# Minibinder design against an Actinomycetes Gfo/Idh/MocA-like protein

This site asks a binder to cover nonpolar surface while also satisfying charged and hydrogen-bonding groups. Leucines and a phenylalanine line one stretch, aspartate, histidine and arginine crowd another, and a third mixes aromatic rings with prolines and threonines. The target is a Gfo/Idh/MocA-like oxidoreductase N-terminal domain-containing protein from Actinomycetes, and the sequence used may be one domain of it.

Target sequence: MPTMPTPMESFTTRSSLAAGAHHASDTIELLQPLALSFAYTHDMHDPPGSTEHQHRRRGEDGHMLRIGIVGTENSHADHFVRHLNVDRHRPDARVVALAGGETDKNRTLATEGGIEVVADSISDVADQIDAAVVCDRDGGRHRANTLPLLEAGKHVFVDKPTATTTGDVRAMIAAARSAGAILASWSILRHAPGVEALRAKAADRTPSVITVTGPADPANPHAGLFFYGPHIVELALEALGNPTLNGDDVSVHRGHDVVTAIARAGGTQLVLNFVAGTGPMPWHVTVADPHDLYGTEITTDMLDHSSGLDRFVDAVLAGQAPDPHEQLVTPVTILAAVNNQLGRHTSS

Starting minibinder, 86 residues: MPRDLTDEEKRLIFREFIEFLERNYPGFNPAVVSYMLKDYEDQLRDFLRELFGEDFTDEDFRDFLRQGLTKRDFIDYLFQEGVIDI

The two are predicted to dock like this:
């Protein structure tokens, strides 16, 4: 909820515009001429009056799912703590433990969320949690942080990528099945506005091709294409209803600033464009059959960072895995194939 | 009055906007900006009026949005600065 704005004392002399001595001087000098150029009638906007929300949800009336988060260096952890503990968007789950990441960030998150447990390893506090979120930026760490929790019967939501090898994904699935634990993993883009409509239309008439283009850098320090490539791969698969694939051939083609992967899901060709760069770039999905061409654009402001967490909590409380486990394997099968071929074509 | 914002001016506006949000919203965390800024345009308008004074109009505000100060542009800025993950 917004608070009363800071009183307006002076726009042209605010030293708080500075990030440091160098930036402070640049900021004041650059913005001050813009401020002086305005000579129009004032149009004031006041905040609304104070409002207090009286009624609380009663989480103790039912199950309170106790959630641990590992991989807190990922800003997704900040979203989960905000969603569950600070804004309390649902009464039936709370973050109760943090692990991984950096000590100072964990202290900040713990303070913000009223979280009393910060551990070096989330498995050391497994008896204090019912479920966990694993969101290390480096997906290569996901198996190690997930497998002991599953073996202890804890439900796990693994942020993208599920893991960086298909062998690791399958080991996690086997542990989940053996322990009766729920394992889920989703790119946030799978839940973006417009994607469900694409999936519904593609179910009505099978596409000939789905093309997805978006930002992903094979040189990313957090396991290369495994960091942002899952958004592109999982978006394509989601639009097609998440078919399972049996490690089929994936062809990889390098351009100057793009890697293109071509895969096949039954009668549909997937064209996946991983564009290296940091500029503002949306994701585009294009779907075509002999009779129609359609698609959608997804931008960063459209994304609900809590959607996967809420789906996971709902699945745990219902006692039902949200998706067939084999769907967890396919995105990693594709990305691993792409990554392996890039390692063999280092000269172009 | 035409005001063409440079890329540097837009970056500085966004940096100062973060400081405005930190002062006006207890518990503001730029890592969760998309979650916390349901009223983005109102917040940005209030900030820009504070920054540029009483002569900054709603028309000036809409012109600034068109030039690249939308919520998407702000989130993209935070992403480019490494503040947020997608």
């Amino acid at each position: 909820m917004p608070t009363m704005p800071t009183p307006m004392e002076s726009f042209t002399t605010r030293s708080s515009l500075a990030a440091g001595a160098h930036h402070a001087s640049d900021t004041i000098e650059l913005l001050q001429p813009l401020a002086l150029s305005f000579a129009y009638t004032h149009d004031m906007h006041d905040p609304p009056g104070s409002t207090e929300h009286q009624h609380r949800r009663r989480g103790e009336d039912g199950h309170m799912l106790r959630i641990g988060i590992v991989g807190t260096e990922n800003s997704h952890a900040d979203h989960f703590v905000r969603h569950l503990n600070v804004d309390r968007h649902r009464p039936d789950a709370r973050v109760v433990a943090l692990a991984g990441g950096e000590t100072d960030k964990n202290r900040t998150l713990a303070t913000e969320g009223g979280i009393e447990v910060v551990a070096d390893s989330i498995s050391d506090v497994a008896d204090q949690i019912d479920a966990a979120v694993v969101c290390d930026r480096d997906g290569g760490r996901h198996r190690a942080n997930t497998l002991p929790l599953l073996e202890a019967g804890k439900h796990v939501f693994v942020d993208k990528p599920t893991a960086t090898t298909t062998g690791d994904v399958r080991a996690m699935i086997a542990a989940a099945r053996s322990a009766g634990a729920i394992l889920a993993s989703w790119s946030i883009l799978r839940h973006a506005p417009g994607v469900e409509a694409l999936r519904a239309k593609a179910a009505d008439r099978t596409p000939s091709v789905i093309t997805v283009t978006g930002p992903a850098d094979p040189a990313n320090p957090h396991a290369g294409l495994f960091f942002y490539g899952p958004h592109i791969v999982e978006l394509a698969l989601e639009a097609l209803g998440n078919p399972t694939l049996n490690g089929d051939d994936v062809s990889v083609h390098r351009g100057h600033d793009v890697v293109t992967a071509i895969a096949r899901a039954g009668g549909t060709q997937l064209v996946l464009n991983f564009v290296a760069g940091t500029g503002p770039m949306p994701w585009h999905v294009t779907v075509a059959d002999p009779h129609d061409l359609y698609g959608t654009e997804i931008t960063t402001d459209m994304l609900d960072h809590s959607s996967g967490l809420d789906r996971f909590v709902d699945a745990v409380l219902a006692g039902q895995a949200p998706d067939p486990h084999e769907q967890l394997v396919t995105p990693v099968t594709i990305l691993a194939a792409v990554n392996n071929q890039l390692g063999r074509h280092t000269s172009s | 009055m035409p005001r063409d914002l440079t890329d540097e001016e837009k970056r500085l506006i966004f940096r100062e906007f973060i400081e405005f949000l930190e002062r006006n919203y207890p518990g503001f965390n730029p890592a969760v900006v998309s979650y916390m800024l349901k009223d983005y345009e109102d917040q940005l308008r209030d900030f820009l009026r504070e920054l540029f004074g009483e002569d900054f109009t709603d028309e000036d505000f809409r012109d600034f949005l068109r030039q690249g100060l939308t919520k998407r542009d702000f989130i993209d800025y935070l992403f480019q600065e490494g503040v947020i993950d997608i």

All structures and outcomes here are computed, and none has been tested in the laboratory.

In the starting design, binder helix 1 lies against target Thr27, Leu30 and Leu31, while binder Phe52, Phe56 and Phe64 gather around target Phe38. Binder residues 27 to 36 face target Asp78, His79 and Arg82. Binder helix 4 meets target Tyr228, Pro280 and Thr300, and the tail beyond it adds hydrogen bonds. Each mutant is one substitution in the running best, initially this starting design, and is compared with it.

Mutant 1. The substitution p.Asp42Glu gives no predicted change. Asp42, in binder helix 2, only grazes target His45, and the longer glutamate finds no lasting partner. The binder shifts and its Glu9 comes against target Leu31, but the starting design remains the running best.

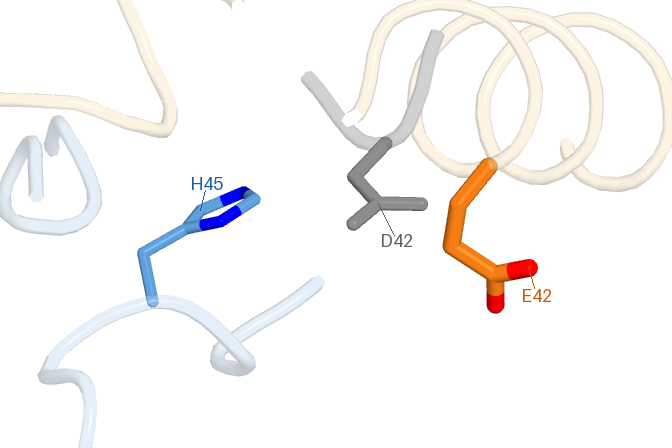
Binder p.Asp42Glu beside target His45, with the old side chain in gray, the new one in orange and the target in blue. The close-ups each come from a single predicted structure, whose polar contacts are dashed; the description keeps to bonds found in a majority of the models.

Mutant 2. The calculation is indifferent to p.Asp55Asn. In the loop after binder helix 2, aspartate rests against target Phe38, whereas the uncharged amide rests against target His42. One contact replaces another, plausibly at similar value, and Asp55 stays.

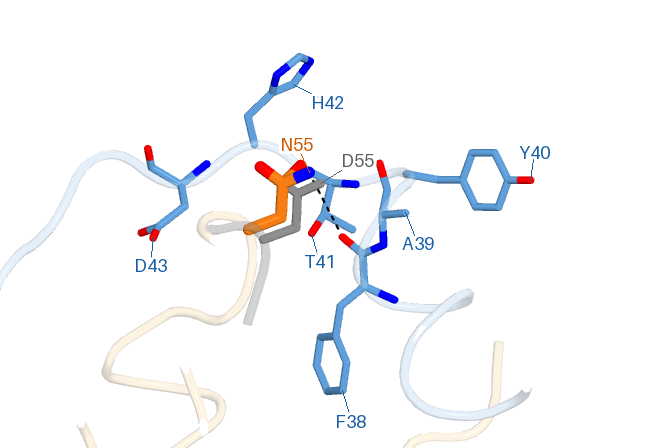
Binder p.Asp55Asn with the target stretch from Phe38 to Asp43.

Mutant 3. With p.Arg15Lys, the prediction is about level with the running best. The helix 1 arginine only brushes target His23, and lysine keeps the positive charge without settling on any target residue. There seems to be little here to lose, and the substitution is not kept.

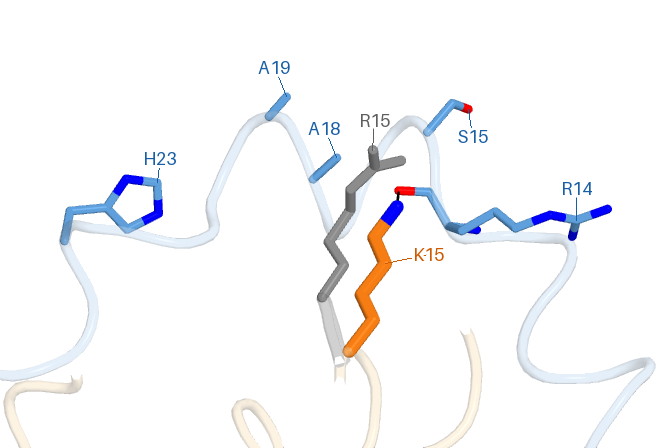
Binder p.Arg15Lys near target Arg14, Ser15 and His23.

Mutant 4. Shortening an acid through p.Glu9Asp is neither favored nor disfavored by the calculation. Glu9, in helix 1, skims target Leu30, Leu31 and Leu34, and aspartate holds no steady contact. A carboxylate is a poor partner for leucines, which may explain why withdrawing it makes so little difference. Glu9 is retained.

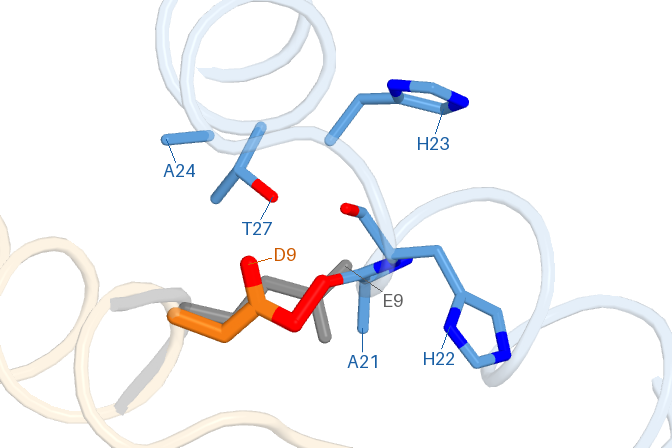
Binder p.Glu9Asp near target His22, His23 and Thr27, with the old binder overlaid on the new pose.

Mutant 5. No predicted gain or loss follows from p.Tyr25Met. In this comparison, neither the aromatic ring nor the flexible thioether engages the target consistently from the loop after binder helix 1. Tyrosine stays in place.

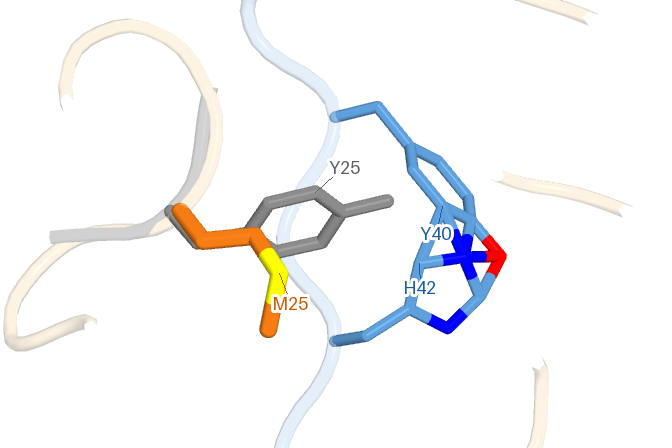
Binder p.Tyr25Met near target Tyr40 and His42, with the old binder overlaid on the new pose.

Mutant 6. The substitution p.Asp60Gln is neutral in the calculation and is set aside. Asp60, in helix 3, lies against target Phe38, and glutamine gives up that contact. The binder phenylalanines around the same ring may make the aspartate's contribution dispensable.

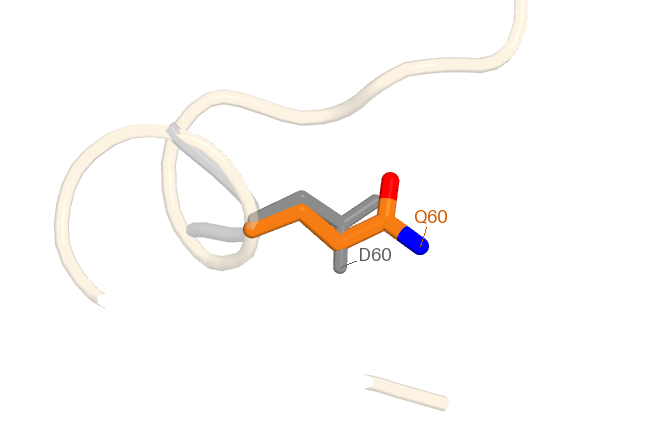
Binder p.Asp60Gln, with the old binder overlaid on the new pose and no target residue near enough to draw.

Mutant 7. For p.Arg49Tyr, the predicted outcome is essentially unchanged. The helix 2 arginine forms a salt bridge with target Asp43, while tyrosine has no stable partner. In the shifted pose, binder Leu51 meets target Leu31. That packing could offset the lost ion pair, or the pair may be worth little to begin with. Arg49 remains.

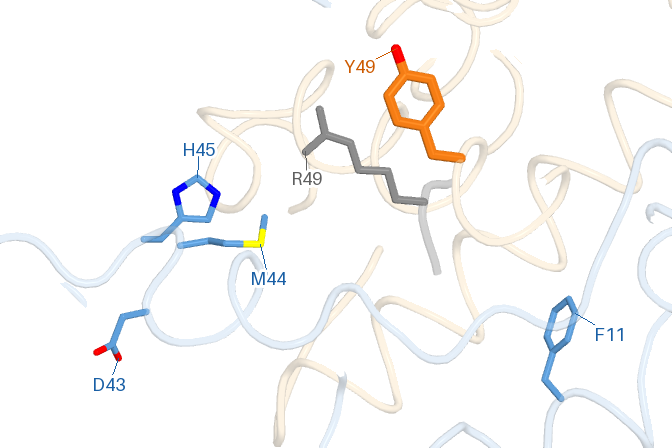
Binder p.Arg49Tyr with target Phe11, Asp43, Met44 and His45.

Mutant 8. The substitution p.Val32Ala is a predicted gain. Valine, in the loop before binder helix 2, presses against target Asp78, His79 and Arg82. Alanine keeps the contacts with Asp78 and Arg82 and lets go of His79. As the binder resettles, its Asn29 gains a hydrogen bond to target Glu112, and its Ile86 leaves target Leu303. A likely reading is that branched, nonpolar valine crowds this polar surface, whereas a methyl group lets the loop sit where its neighbors can hydrogen-bond. This mutant becomes the running best, and Ala32 is carried forward.

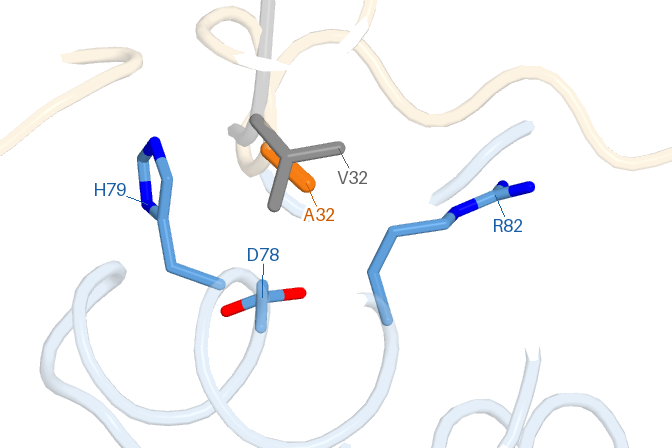
Binder p.Val32Ala against target Asp78, His79 and Arg82.

Mutant 9. Against the new running best, p.Val83Phe makes no appreciable predicted difference. Valine and phenylalanine alike make only glancing contact with target Ser75 from the binder's tail. The added bulk brings no firm packing, and valine is kept.

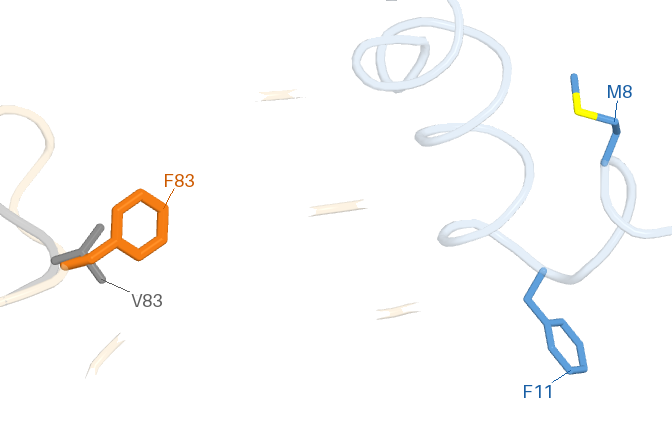
Binder p.Val83Phe near target Met8 and Phe11.

Mutant 10. The calculation treats p.Ile13Phe as a tie. Isoleucine in helix 1 touches target Leu31, while phenylalanine touches target Thr27. The pose shifts, bringing binder Pro2, Leu5 and Glu9 against target His23, Ala24 and Ile28, respectively, and parting binder Leu12 from target Thr27. The new contacts yield no net advantage, so Ile13 stays.

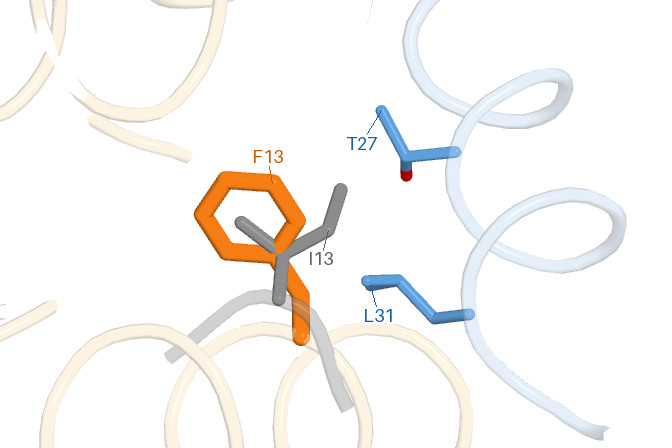
Binder p.Ile13Phe with target Thr27 and Leu31, with the old binder overlaid on the new pose.

Mutant 11. Introducing p.Leu12Phe leaves the prediction about where it is. The helix 1 leucine nestles among target Thr27, Leu30 and Leu31, and phenylalanine lies against target Pro5 and Pro7 instead. Aromatic rings pair well with prolines, so this may be an even exchange of nonpolar surfaces. The running best keeps leucine.

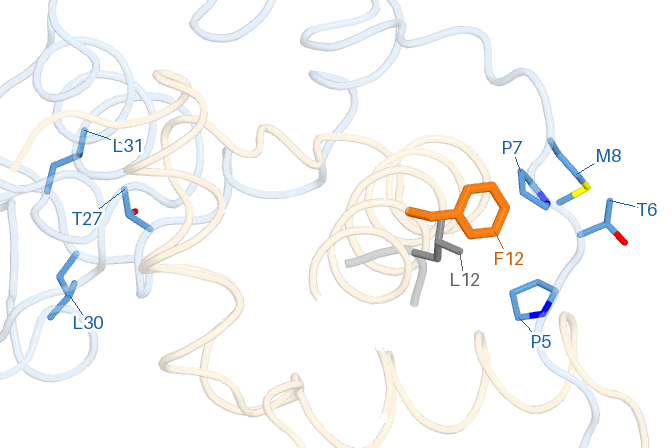
Binder p.Leu12Phe among target Pro5, Pro7, Thr27, Leu30 and Leu31.

Mutant 12. Neither a predicted gain nor a loss comes from p.Lys38Phe. The lysine in binder helix 2 has no regular target partner, and phenylalanine just reaches target Pro7. A hydrophobic ring probably needs more burial than this to help, and it is not adopted.

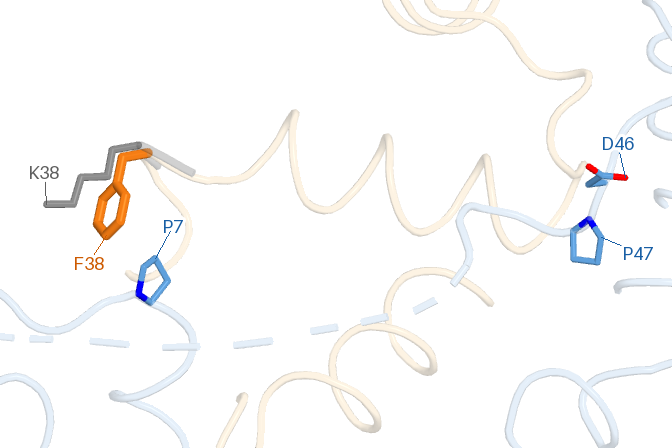
Binder p.Lys38Phe near target Pro7, Asp46 and Pro47.

Mutant 13. Removing a hydroxyl with p.Tyr35Phe is predicted to be neutral. Either ring, projecting from helix 2, lies against target His79, Arg82 and His83. The preserved packing suggests that the hydroxyl adds little in this background. Tyr35 is retained.

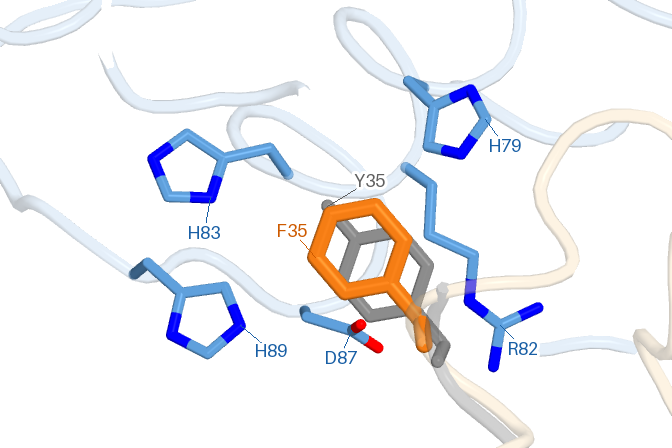
Binder p.Tyr35Phe with target His79, Arg82 and His83, with the old binder overlaid on the new pose.

Mutant 14. In the calculation, p.Asp55His comes out even with the running best. The loop aspartate now only skirts target Phe38 and Ala39. Histidine packs against both and against target Thr41, and it hydrogen-bonds to the backbone of Ala39 and Thr41. Binder Glu9 and Glu19 also reach target Leu31 and Arg14, respectively. These richer contacts do not explain the flat result, and the substitution is not carried forward.

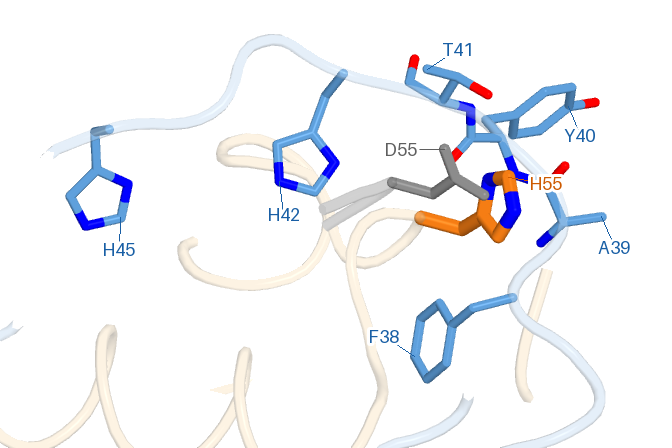
Binder p.Asp55His alongside target Phe38, Ala39, Thr41 and His42.

Mutant 15. The substitution p.Phe79Trp is favored by the calculation. Phenylalanine in binder helix 4 contacts only target Tyr228. Tryptophan keeps that contact, extends to target Pro215, Pro280, Trp283 and Thr300, and forms a hydrogen bond with Tyr228. The larger indole appears to fill a pocket of prolines and aromatic rings that phenylalanine only partly occupies, while offering a polar NH group. Packing and hydrogen bonding arrive together, so their shares cannot be separated. This mutant, with Ala32 and Trp79, becomes the running best.

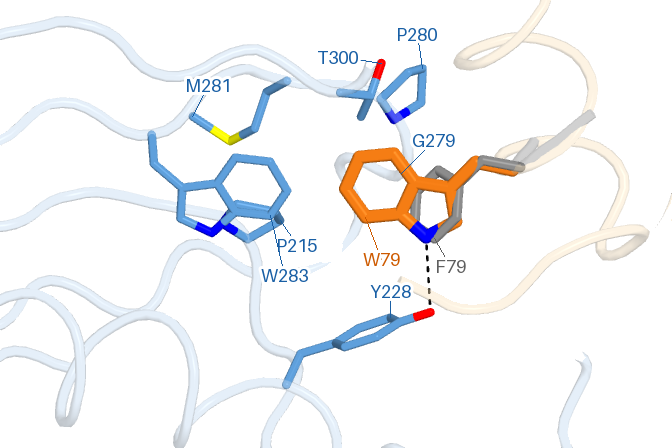
Binder p.Phe79Trp among target Pro215, Tyr228, Pro280, Trp283 and Thr300.

Mutant 16. Tried in this background, p.Asp42Glu again produces no predicted change. Neither acid in helix 2 has a persistent target contact. Binder Asn24 meets target Pro48 as the pose moves, without evident benefit, and Asp42 stays.

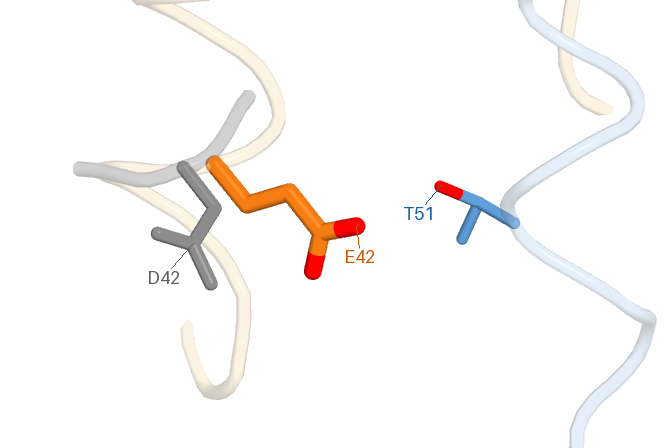
Binder p.Asp42Glu near target Thr51.

Mutant 17. The calculation shows no clear preference for or against p.Tyr35Gln. The helix 2 tyrosine now leans only on target Arg82. Glutamine touches both target Arg82 and His79 and hydrogen-bonds to the His79 backbone. A polar contact may compensate for the missing ring, and the running best is unchanged.

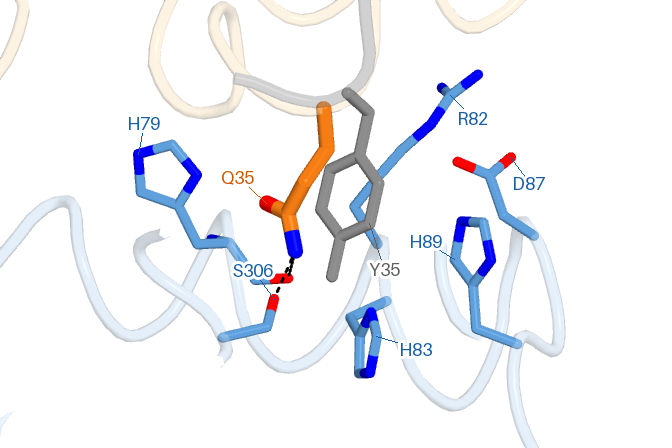
Binder p.Tyr35Gln with target His79, Arg82 and His83.

The best design overall is mutant 15, which combines p.Val32Ala and p.Phe79Trp. It represents a large predicted gain over the starting design, and its interface is modelled with confidence.

Final sequence: MPRDLTDEEKRLIFREFIEFLERNYPGFNPAAVSYMLKDYEDQLRDFLRELFGEDFTDEDFRDFLRQGLTKRDFIDYLWQEGVIDI

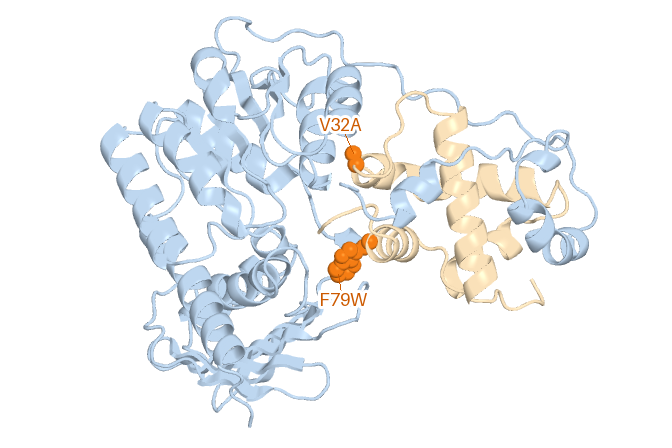
The final complex, with the target in pale blue, the binder in pale orange and the substituted Ala32 and Trp79 side chains as orange spheres.

The predictions favor matching side-chain size to each part of this target. Binder position 79 does better with tryptophan, a large aromatic that can hydrogen-bond to target Tyr228 while reaching the surrounding prolines and Trp283. Position 32 does better with small alanine against target Asp78 and Arg82. Nearby, polar binder Asn29 hydrogen-bonds to target Asp78 and Glu112, and binder Ser34 to target His79.

Other parts of the modelled interface are never substituted, so their preferences are inferred from contacts alone. Binder Phe52, Phe56 and Phe64 provide aromatic cover for target Phe38, and binder Asp76 hydrogen-bonds to target Thr300. In the binder's tail, Asp85 pairs with target Arg137, and the Ile86 backbone hydrogen-bonds to target His76, Tyr228 and His231.

Binder position 35 tolerates tyrosine, phenylalanine or glutamine, and position 55 aspartate, asparagine or histidine. The predictions argue against returning to valine at 32 or phenylalanine at 79, and they offer no reward for aromatic rings at binder positions 12, 13, 38, 49 or 83. Every mutant shifts the pose, so a newly appearing contact should not by itself be read as a predicted gain.